# Designing a minibinder for an archaeal HEPN domain-containing protein

Target, a HEPN domain-containing protein from Archaea: MEKYIENLNKAAAMLQTADHLLYMTYPLIKEKRLLLKILNETYLAALSTVNAILQYEYVYKRISLYKSAQENMSVFKNKCAPRFGITEEQVKGLQTIFELAEKHKTSPFEFVRNNKIVIMSNALHTDTITVEKMKDFIILSKEILRKAETRIKSKQ

Starting binder: DDEDDADLSPEMKEAIRIFVDLVAEAMGEDDPGDVEPLKITKEGREIVMRVVRKYLEKEEKKQ

Predicted starting complex, target first:
């Protein structure tokens, strides 16, 4: 099985987990910490999808790959996304997921207030995590995965 | 670092309360709300104490 197919299957499984956590588990237990788990699952799914697209395009000699994630994301945005019909707004949405997940990983202080999670940076900048954001992230990630599967798993 | 919430001193808990109110005010939220800490690292505790001490010193000078 090609590596890019493995990454697509991984992304699908992780989005299924994120979807289940958000729509089945969260309404039952109502624990805000679950939103952090959903963010991480959605982040990993989105990352696996981007990696699948990059690996696919690399195997077909359309791009070069780099050691830096930032350089590879630039390649994804400028060379891969247009070919896959992934819009600039969808790329911006992916970058938001990646940035928020990184901010959560490195945050020195996180707390719940007014029904949302607040993530604070070392520079005292804040971001929020809400159910609505997680719904939006899952929808976006599913659409990008669908576009990836359409091109990679079919003869187009 | 996962022991942070269970090991917080009363002084640190009060500092966190003050700090969150300051952040909420800066975010334009007027309504005091319940706060549930989820994660605070050693660096986070140092930042909170620094900000709160500076704020309290400033408030004393306004008296």
């Amino acid at each position: 099985m090609e590596k890019y197919i493995e990454n697509l299957n991984k992304a699908a499984a992780m989005l299924q987990t994120a979807d289940h956590l958000l729509y089945m588990t969260y309404p039952l237990i109502k624990e805000k910490r679950l939103l952090l788990k959903i963010l991480n699952e959605t982040y990993l799914a989105a990352l696996s999808t981007v990696n699948a697209i990059l690996q696919y395009e690399y195997v077909y000699k359309r791009i070069s790959l780099y050691k830096s994630a930032q350089e590879n994301m630039s390649v994804f945005k400028n060379k891969c996304a247009p070919r896959f019909g992934i819009t600039e707004e969808q790329v911006k949405g992916l970058q938001t997921i990646f940035e928020l997940a990184e901010k959560h990983k490195t945050s020195p202080f996180e707390f719940v207030r007014n029904n949302k999670i607040v993530i604070m940076s070392n520079a005292l900048h804040t971001d929020t995590i809400t159910v609505e954001k997680m719904k939006d992230f899952i929808i976006l990630s599913k659409e990008i995965l669908r576009k990836a599967e359409t091109r990679i798993k079919s003869k187009q | 670092d996962d022991e942070d919430d269970a090991d917080l001193s009363p002084e640190m808990k009060e500092a966190i309360r003050i700090f969150v109110d300051l952040v909420a005010e800066a975010m334009g939220e007027d309504d005091p709300g319940d706060v549930e800490p989820l994660k605070i690292t050693k660096e986070g505790r140092e930042i909170v104490m620094r900000v709160v001490r500076k704020y309290l010193e400033k408030e004393e000078k306004k008296q």

All structures and outcomes here are computed predictions, and none comes from measurement.

## Trial 1: P32->A

The predicted binding outcome for P32->A, compared with the starting design, is a wash. Proline and alanine both only graze target R113 from this binder loop, so little changes hands.

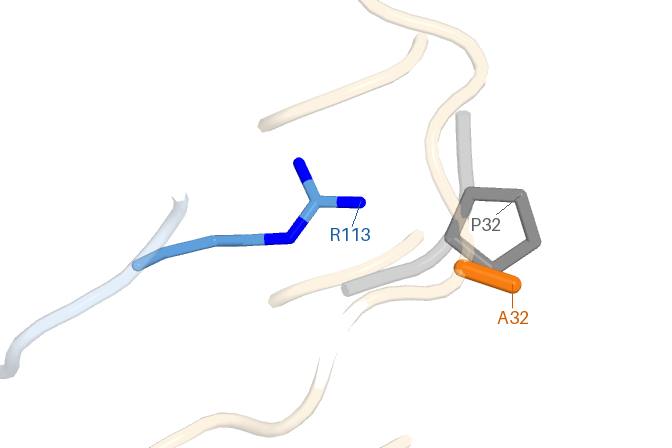
Binder P32->A near target R113, with the old side chain gray, the new one orange and target residues blue. Each close-up shows one of several predicted models, with close polar atoms joined by dashes; only those that persist from model to model count as bonds in the text.

## Trial 2: E36->Q

As a variant of the starting design, E36->Q is predicted to bind equally well. Glutamine removes a negative charge near target E31 while keeping the binder strand's backbone hydrogen bonding and packing with target V112. Relieving that repulsion is apparently not enough to help.

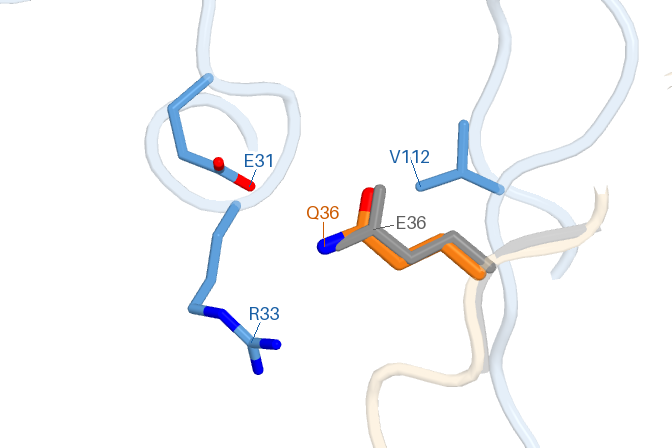
Binder E36->Q with target E31, R33 and V112.

## Trial 3: D21->E + P37->K

Consider D21->E + P37->K, which leaves predicted binding unchanged. The binder's first helix loses its salt bridge from position 21 to target R113, suggesting that this bridge is dispensable. Lysine at strand position 37 skims the target much as proline does.

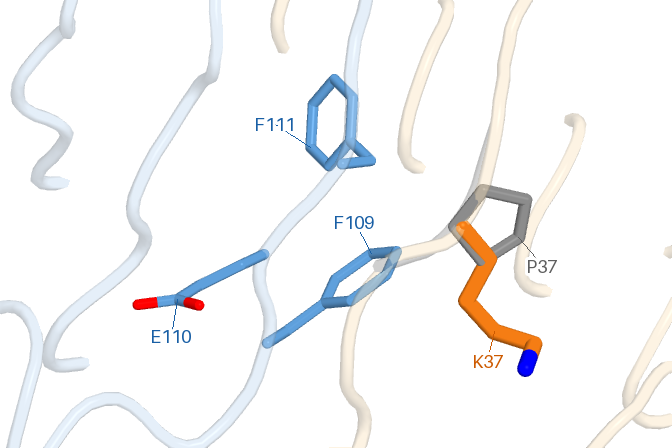
Binder P37->K with target F109, E110 and F111.

## Trial 4: E29->P + D34->P

The E29->P + D34->P variant is expected to associate as readily as the starting design. Proline at loop position 29 gives up salt bridges to target R113 and K116 and a hydrogen bond to target N114, while position 34 stays peripheral. The contacts do not explain why these losses are tolerated.

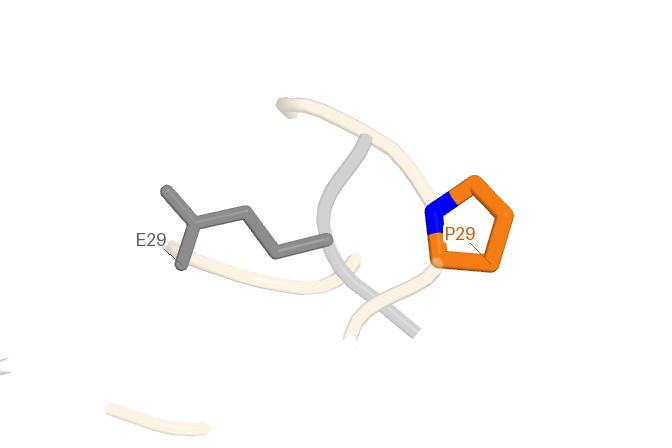
Binder E29->P, with the old binder laid onto the new pose and no target residue near enough to draw.

## Trial 5: A24->G

Following A24->G, the binder is predicted to hold the target more tightly, and this becomes the best design so far. Alanine in the first helix rests against target R113, whereas glycine hardly reaches it. Several other bonds to that arginine disappear, but binder V23, M27 and E29 now lie against target F111, V118 and N114, respectively. Removing the methyl group may let the helix settle closer to the target's strands.

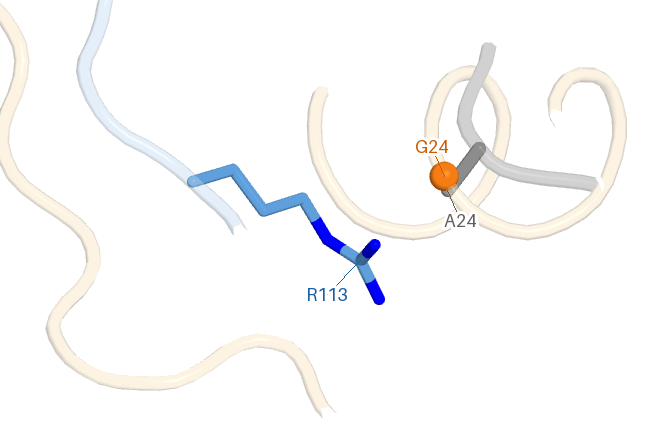
Binder A24->G with target R113.

## Trial 6: V20->A + G33->A

What V20->A + G33->A does to predicted binding, relative to the best design so far, is essentially nothing. Shortening helix residue 20 costs its packing with target F109 and R113, though it still meets target F111 and gains a backbone hydrogen bond with R113. The new loop alanine leans on that arginine, so losses and gains may cancel.

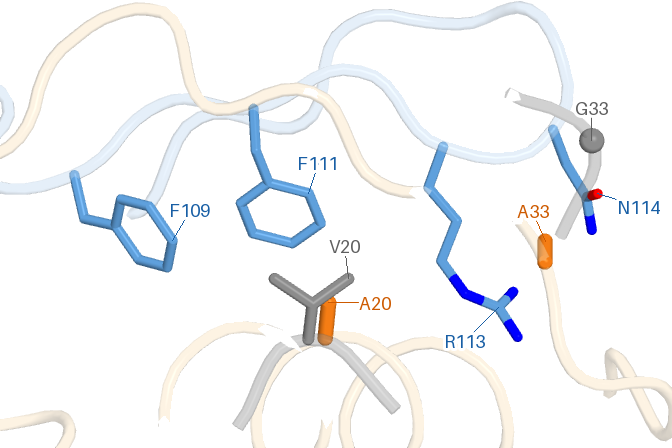
Binder V20->A + G33->A with target F109, F111, R113 and N114.

## Trial 7: F19->V

The computed outcome for F19->V is a draw with the best design so far. Phenylalanine in the first helix covers target F109, M120 and L124, a hydrophobic patch that valine scarcely reaches. Binder I47 and V51 pick up contacts with target P108 and L124, perhaps compensating.

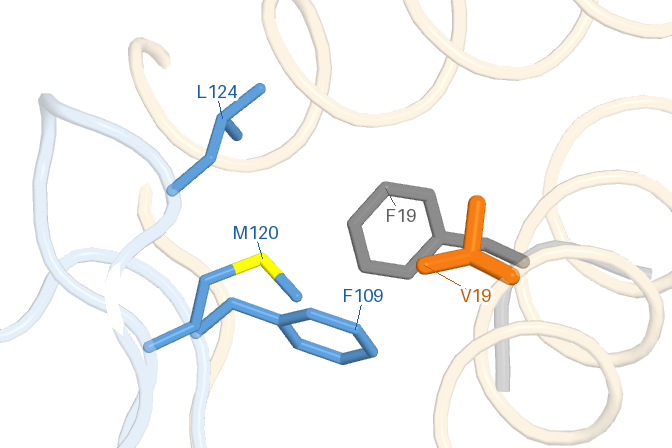
Binder F19->V with target F109, M120 and L124.

## Trial 8: L38->D

L38->D is predicted to be a far weaker binder than the best design so far. Leucine on the binder strand nestles among target R33, E110, F111, V112 and I117. With aspartate, the complex cannot be modelled reliably, so its contacts are unknown. A likely cause is the cost of placing a charge in a largely nonpolar site beside target E110.

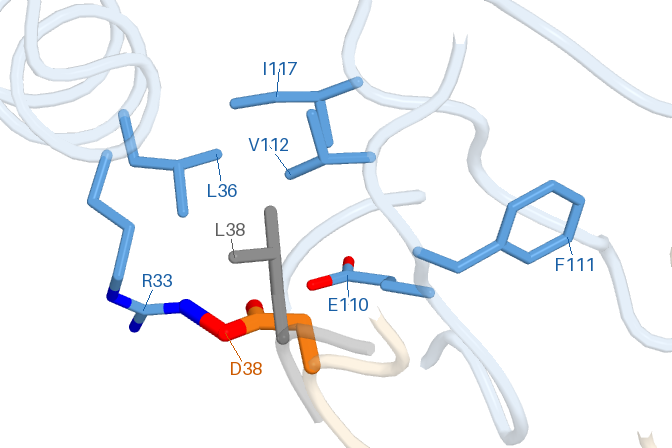
Binder L38->D with target R33, L36, E110, F111, V112 and I117.

## Trial 9: K39->R + I47->Y

Take K39->R + I47->Y, which hurts predicted binding. Arginine on the strand gains a salt bridge to target E110 but loses lysine's hydrogen bond to the backbone of target K105. Tyrosine in the second helix trades target N122 for A123, and binder E43 also loses its hydrogen bond to N122. Either mutation could be responsible.

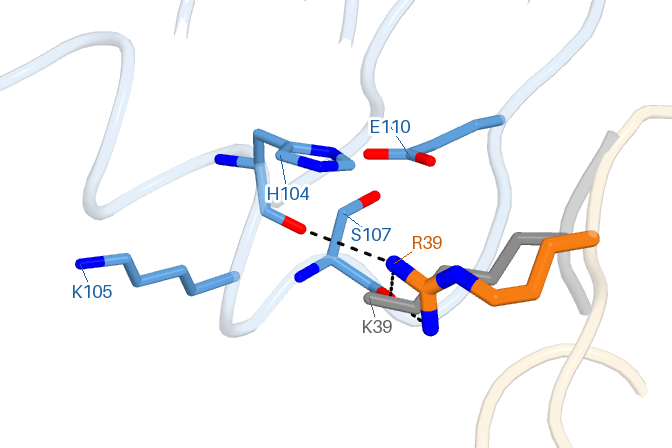
Binder K39->R with target H104, K105, S107 and E110.

## Trial 10: D31->E + P37->V

The D31->E + P37->V variant is expected to associate as readily as the best design so far. Valine sits against target F109, which proline only brushes, and binder residue 31 gains a backbone hydrogen bond with target R113. Binder P32 loses its hold on target R113 and N114, possibly offsetting both.

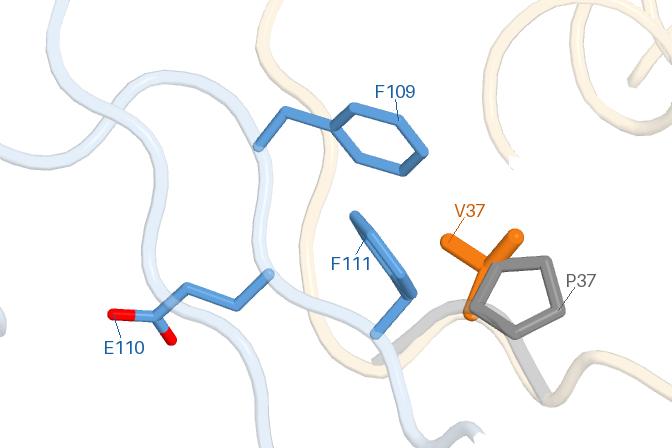
Binder P37->V with target F109, E110 and F111.

## Trial 11: G33->A

Following G33->A, the binder is predicted to hold the target less tightly. Both residues merely graze target N114, but neighboring binder P32 loses its backbone hydrogen bond to it. Glycine may permit a loop shape that alanine disfavors, although alanine is tolerated alongside V20->A in trial 6.

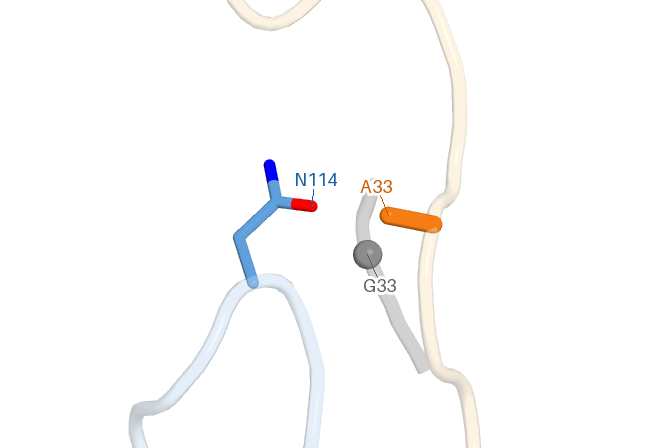
Binder G33->A with target N114.

## Trial 12: E43->D

E43->D does essentially nothing to predicted binding. The shorter acid in the second helix loses the hydrogen bond to target N122 and only skims target P108, so that bond seems to matter little.

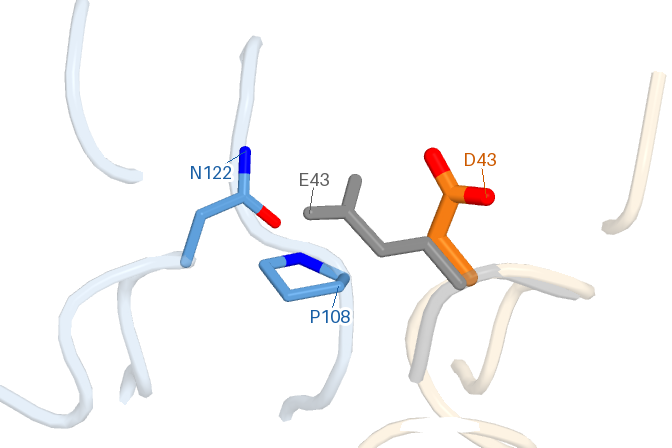
Binder E43->D with target P108 and N122.

## Trial 13: G24->H

The predicted outcome for G24->H, against the best design so far, is a loss. Histidine adds hydrogen bonding and packing with target R113, yet binder V23, M27 and E29 lose the very contacts that arrive with glycine. A side chain here may prop the helix away from the target.

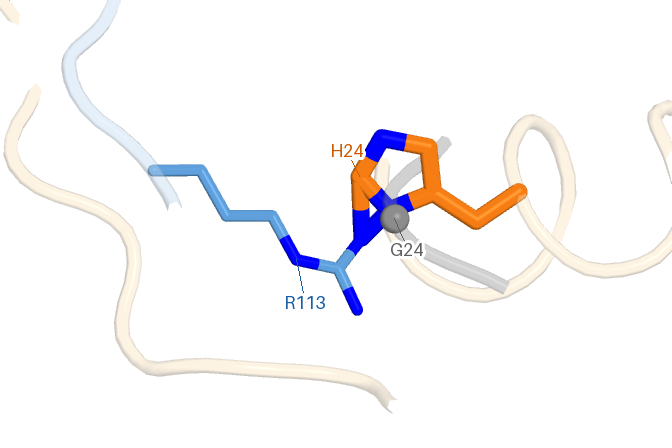
Binder G24->H with target R113.

## Trial 14: D34->T + K39->L

As a variant of the best design so far, D34->T + K39->L is predicted to bind far more weakly. Loop position 34 remains peripheral. Leucine keeps the backbone pairing with target E110 but cannot replace lysine's hydrogen bonds to the backbone of target H104, K105 and S107. That makes position 39 the likelier cause, though neither mutation is tested alone.

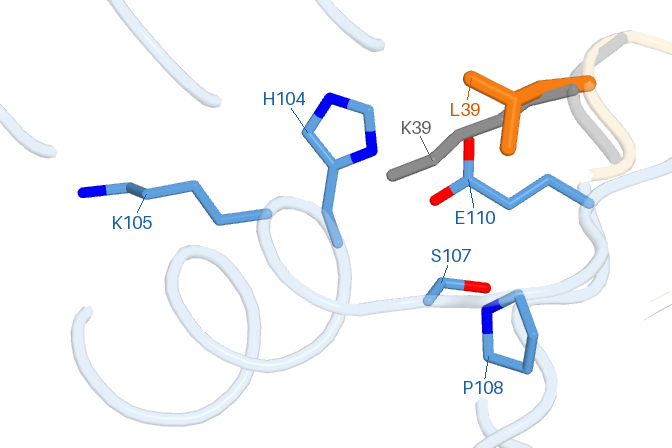
Binder K39->L with target H104, K105, S107, P108 and E110.

## Trial 15: F19->V + P37->V

Consider F19->V + P37->V, which helps predicted binding and becomes the best design so far. Residue 19 keeps target M120 but releases F109 and L124, while V37 takes up contact with target F109. F19->V is neutral alone, as is P37->V alongside D31->E, so the valines may work together to refit the binder around that aromatic ring.

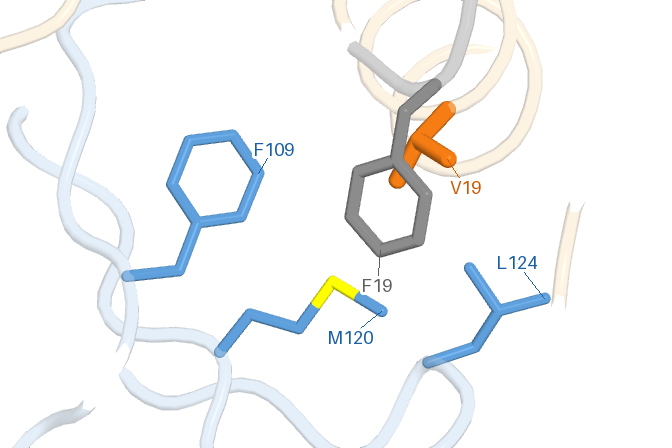
Binder F19->V with target F109, M120 and L124.

## Trial 16: D30->E + I47->V

The D30->E + I47->V variant is expected to associate as readily as the best design so far. Either acid at loop position 30 lies at the fringe of target R113. Valine in the second helix keeps target N122 and exchanges P108 for M120, apparently an even trade.

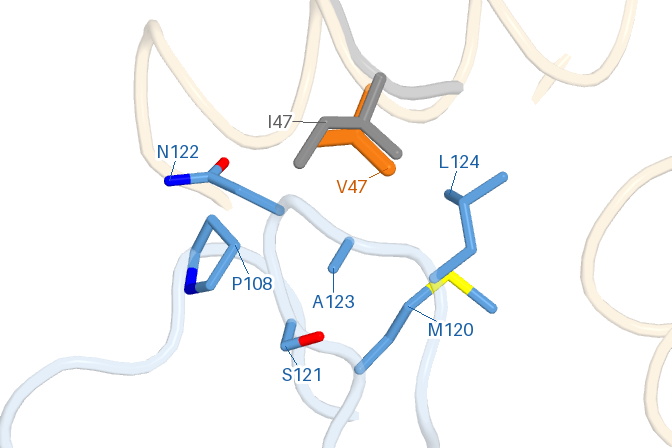
Binder I47->V with target P108, M120, S121, N122, A123 and L124.

## Trial 17: G33->A + M49->I

Following G33->A + M49->I, predicted binding is weaker. Position 49 in the second helix makes no lasting target contact with either side chain, and position 33 still just brushes target N114. Binder P32 again loses its backbone bond to N114, along with its contact with target R113, echoing trial 11 and pointing toward the alanine.

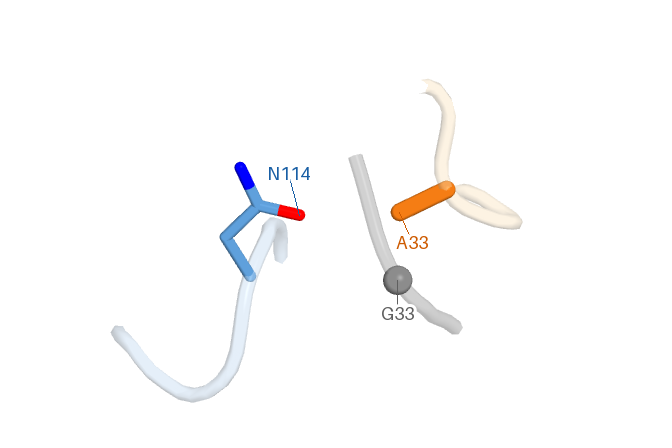
Binder G33->A with target N114.

## Trial 18: I16->T + E36->R

What I16->T + E36->R does to predicted binding is improve it, giving a new best design so far. Threonine in the first helix retains isoleucine's contact with target F109. Reversing the charge at strand position 36 turns repulsion from target E31 into a salt bridge, but replaces a bridge to target R33 with like-charge proximity. Binder D4 now pairs with R33, which may ease that cost. The charge rearrangement is a plausible explanation, though threonine may contribute.

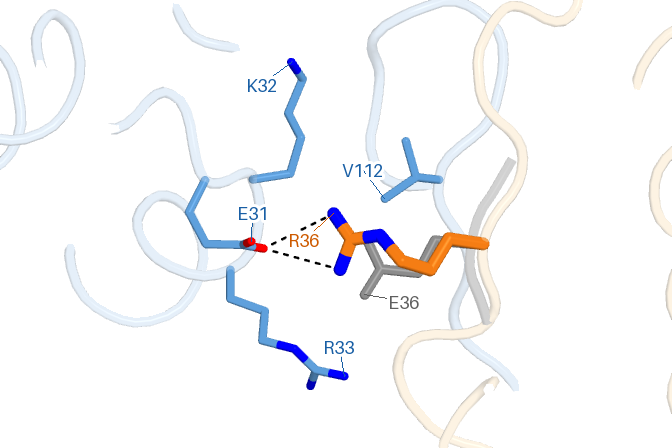
Binder E36->R with target E31, K32, R33 and V112.

## Trial 19: G24->A + R36->T

The predicted outcome for G24->A + R36->T, against the best design so far, is a loss. Threonine keeps the backbone pairing with target V112 but loses the packing there and the salt bridge to target E31. Alanine hardly reaches target R113, yet binder V23 and M27 lose their contacts, as with histidine at 24. Both mutations may contribute.

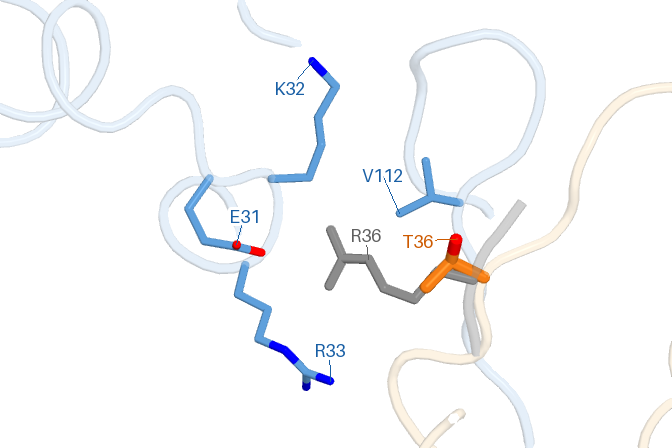
Binder R36->T with target E31, K32, R33 and V112.

## The final design

The best design overall comes from trial 18 and carries I16->T + F19->V + A24->G + E36->R + P37->V. It is predicted to bind far better than the starting design, with a confidently modelled interface.

Final binder: DDEDDADLSPEMKEATRIVVDLVGEAMGEDDPGDVRVLKITKEGREIVMRVVRKYLEKEEKKQ

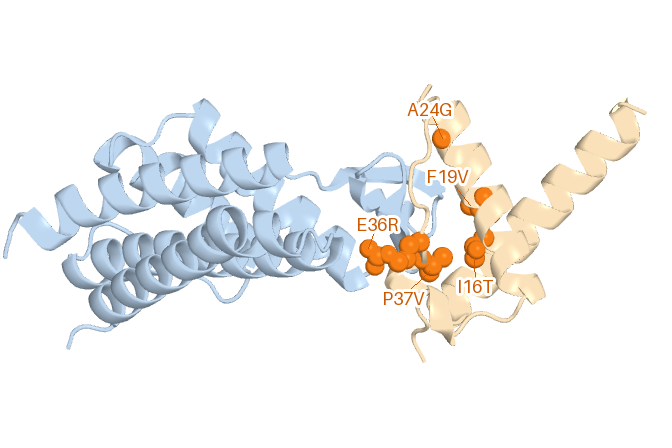
The whole final complex, with the target pale blue, the binder pale orange and side chains that differ from the start as orange spheres.

## What this target wants from a binder

The predictions favor a binder strand whose backbone pairs with target E110 and V112, extended by binder T41 bonding to target P108. On that strand, they favor hydrophobic leucine at 38 and lysine at 39, whose amino group reaches the target backbone around H104 and S107. Arginine at binder position 36, facing target E31, is favored in combination with T16.

Around target F109, the predictions favor a mostly nonpolar surface formed by binder T16, V19, V37, I40 and V48, with the valines at 19 and 37 introduced together. Glycine at binder position 24 appears to let V23 and M27 reach target F111 and V118, while glycine at 33 usually suits the loop beside target N114. The polar contacts from binder D21, E29 and E43 look more negotiable.

The predictions argue against aspartate at binder position 38, a side chain at 24 and, in most settings, alanine at 33. Replacing binder K39 also looks risky, especially with a nonpolar residue, although that evidence comes only from paired mutations.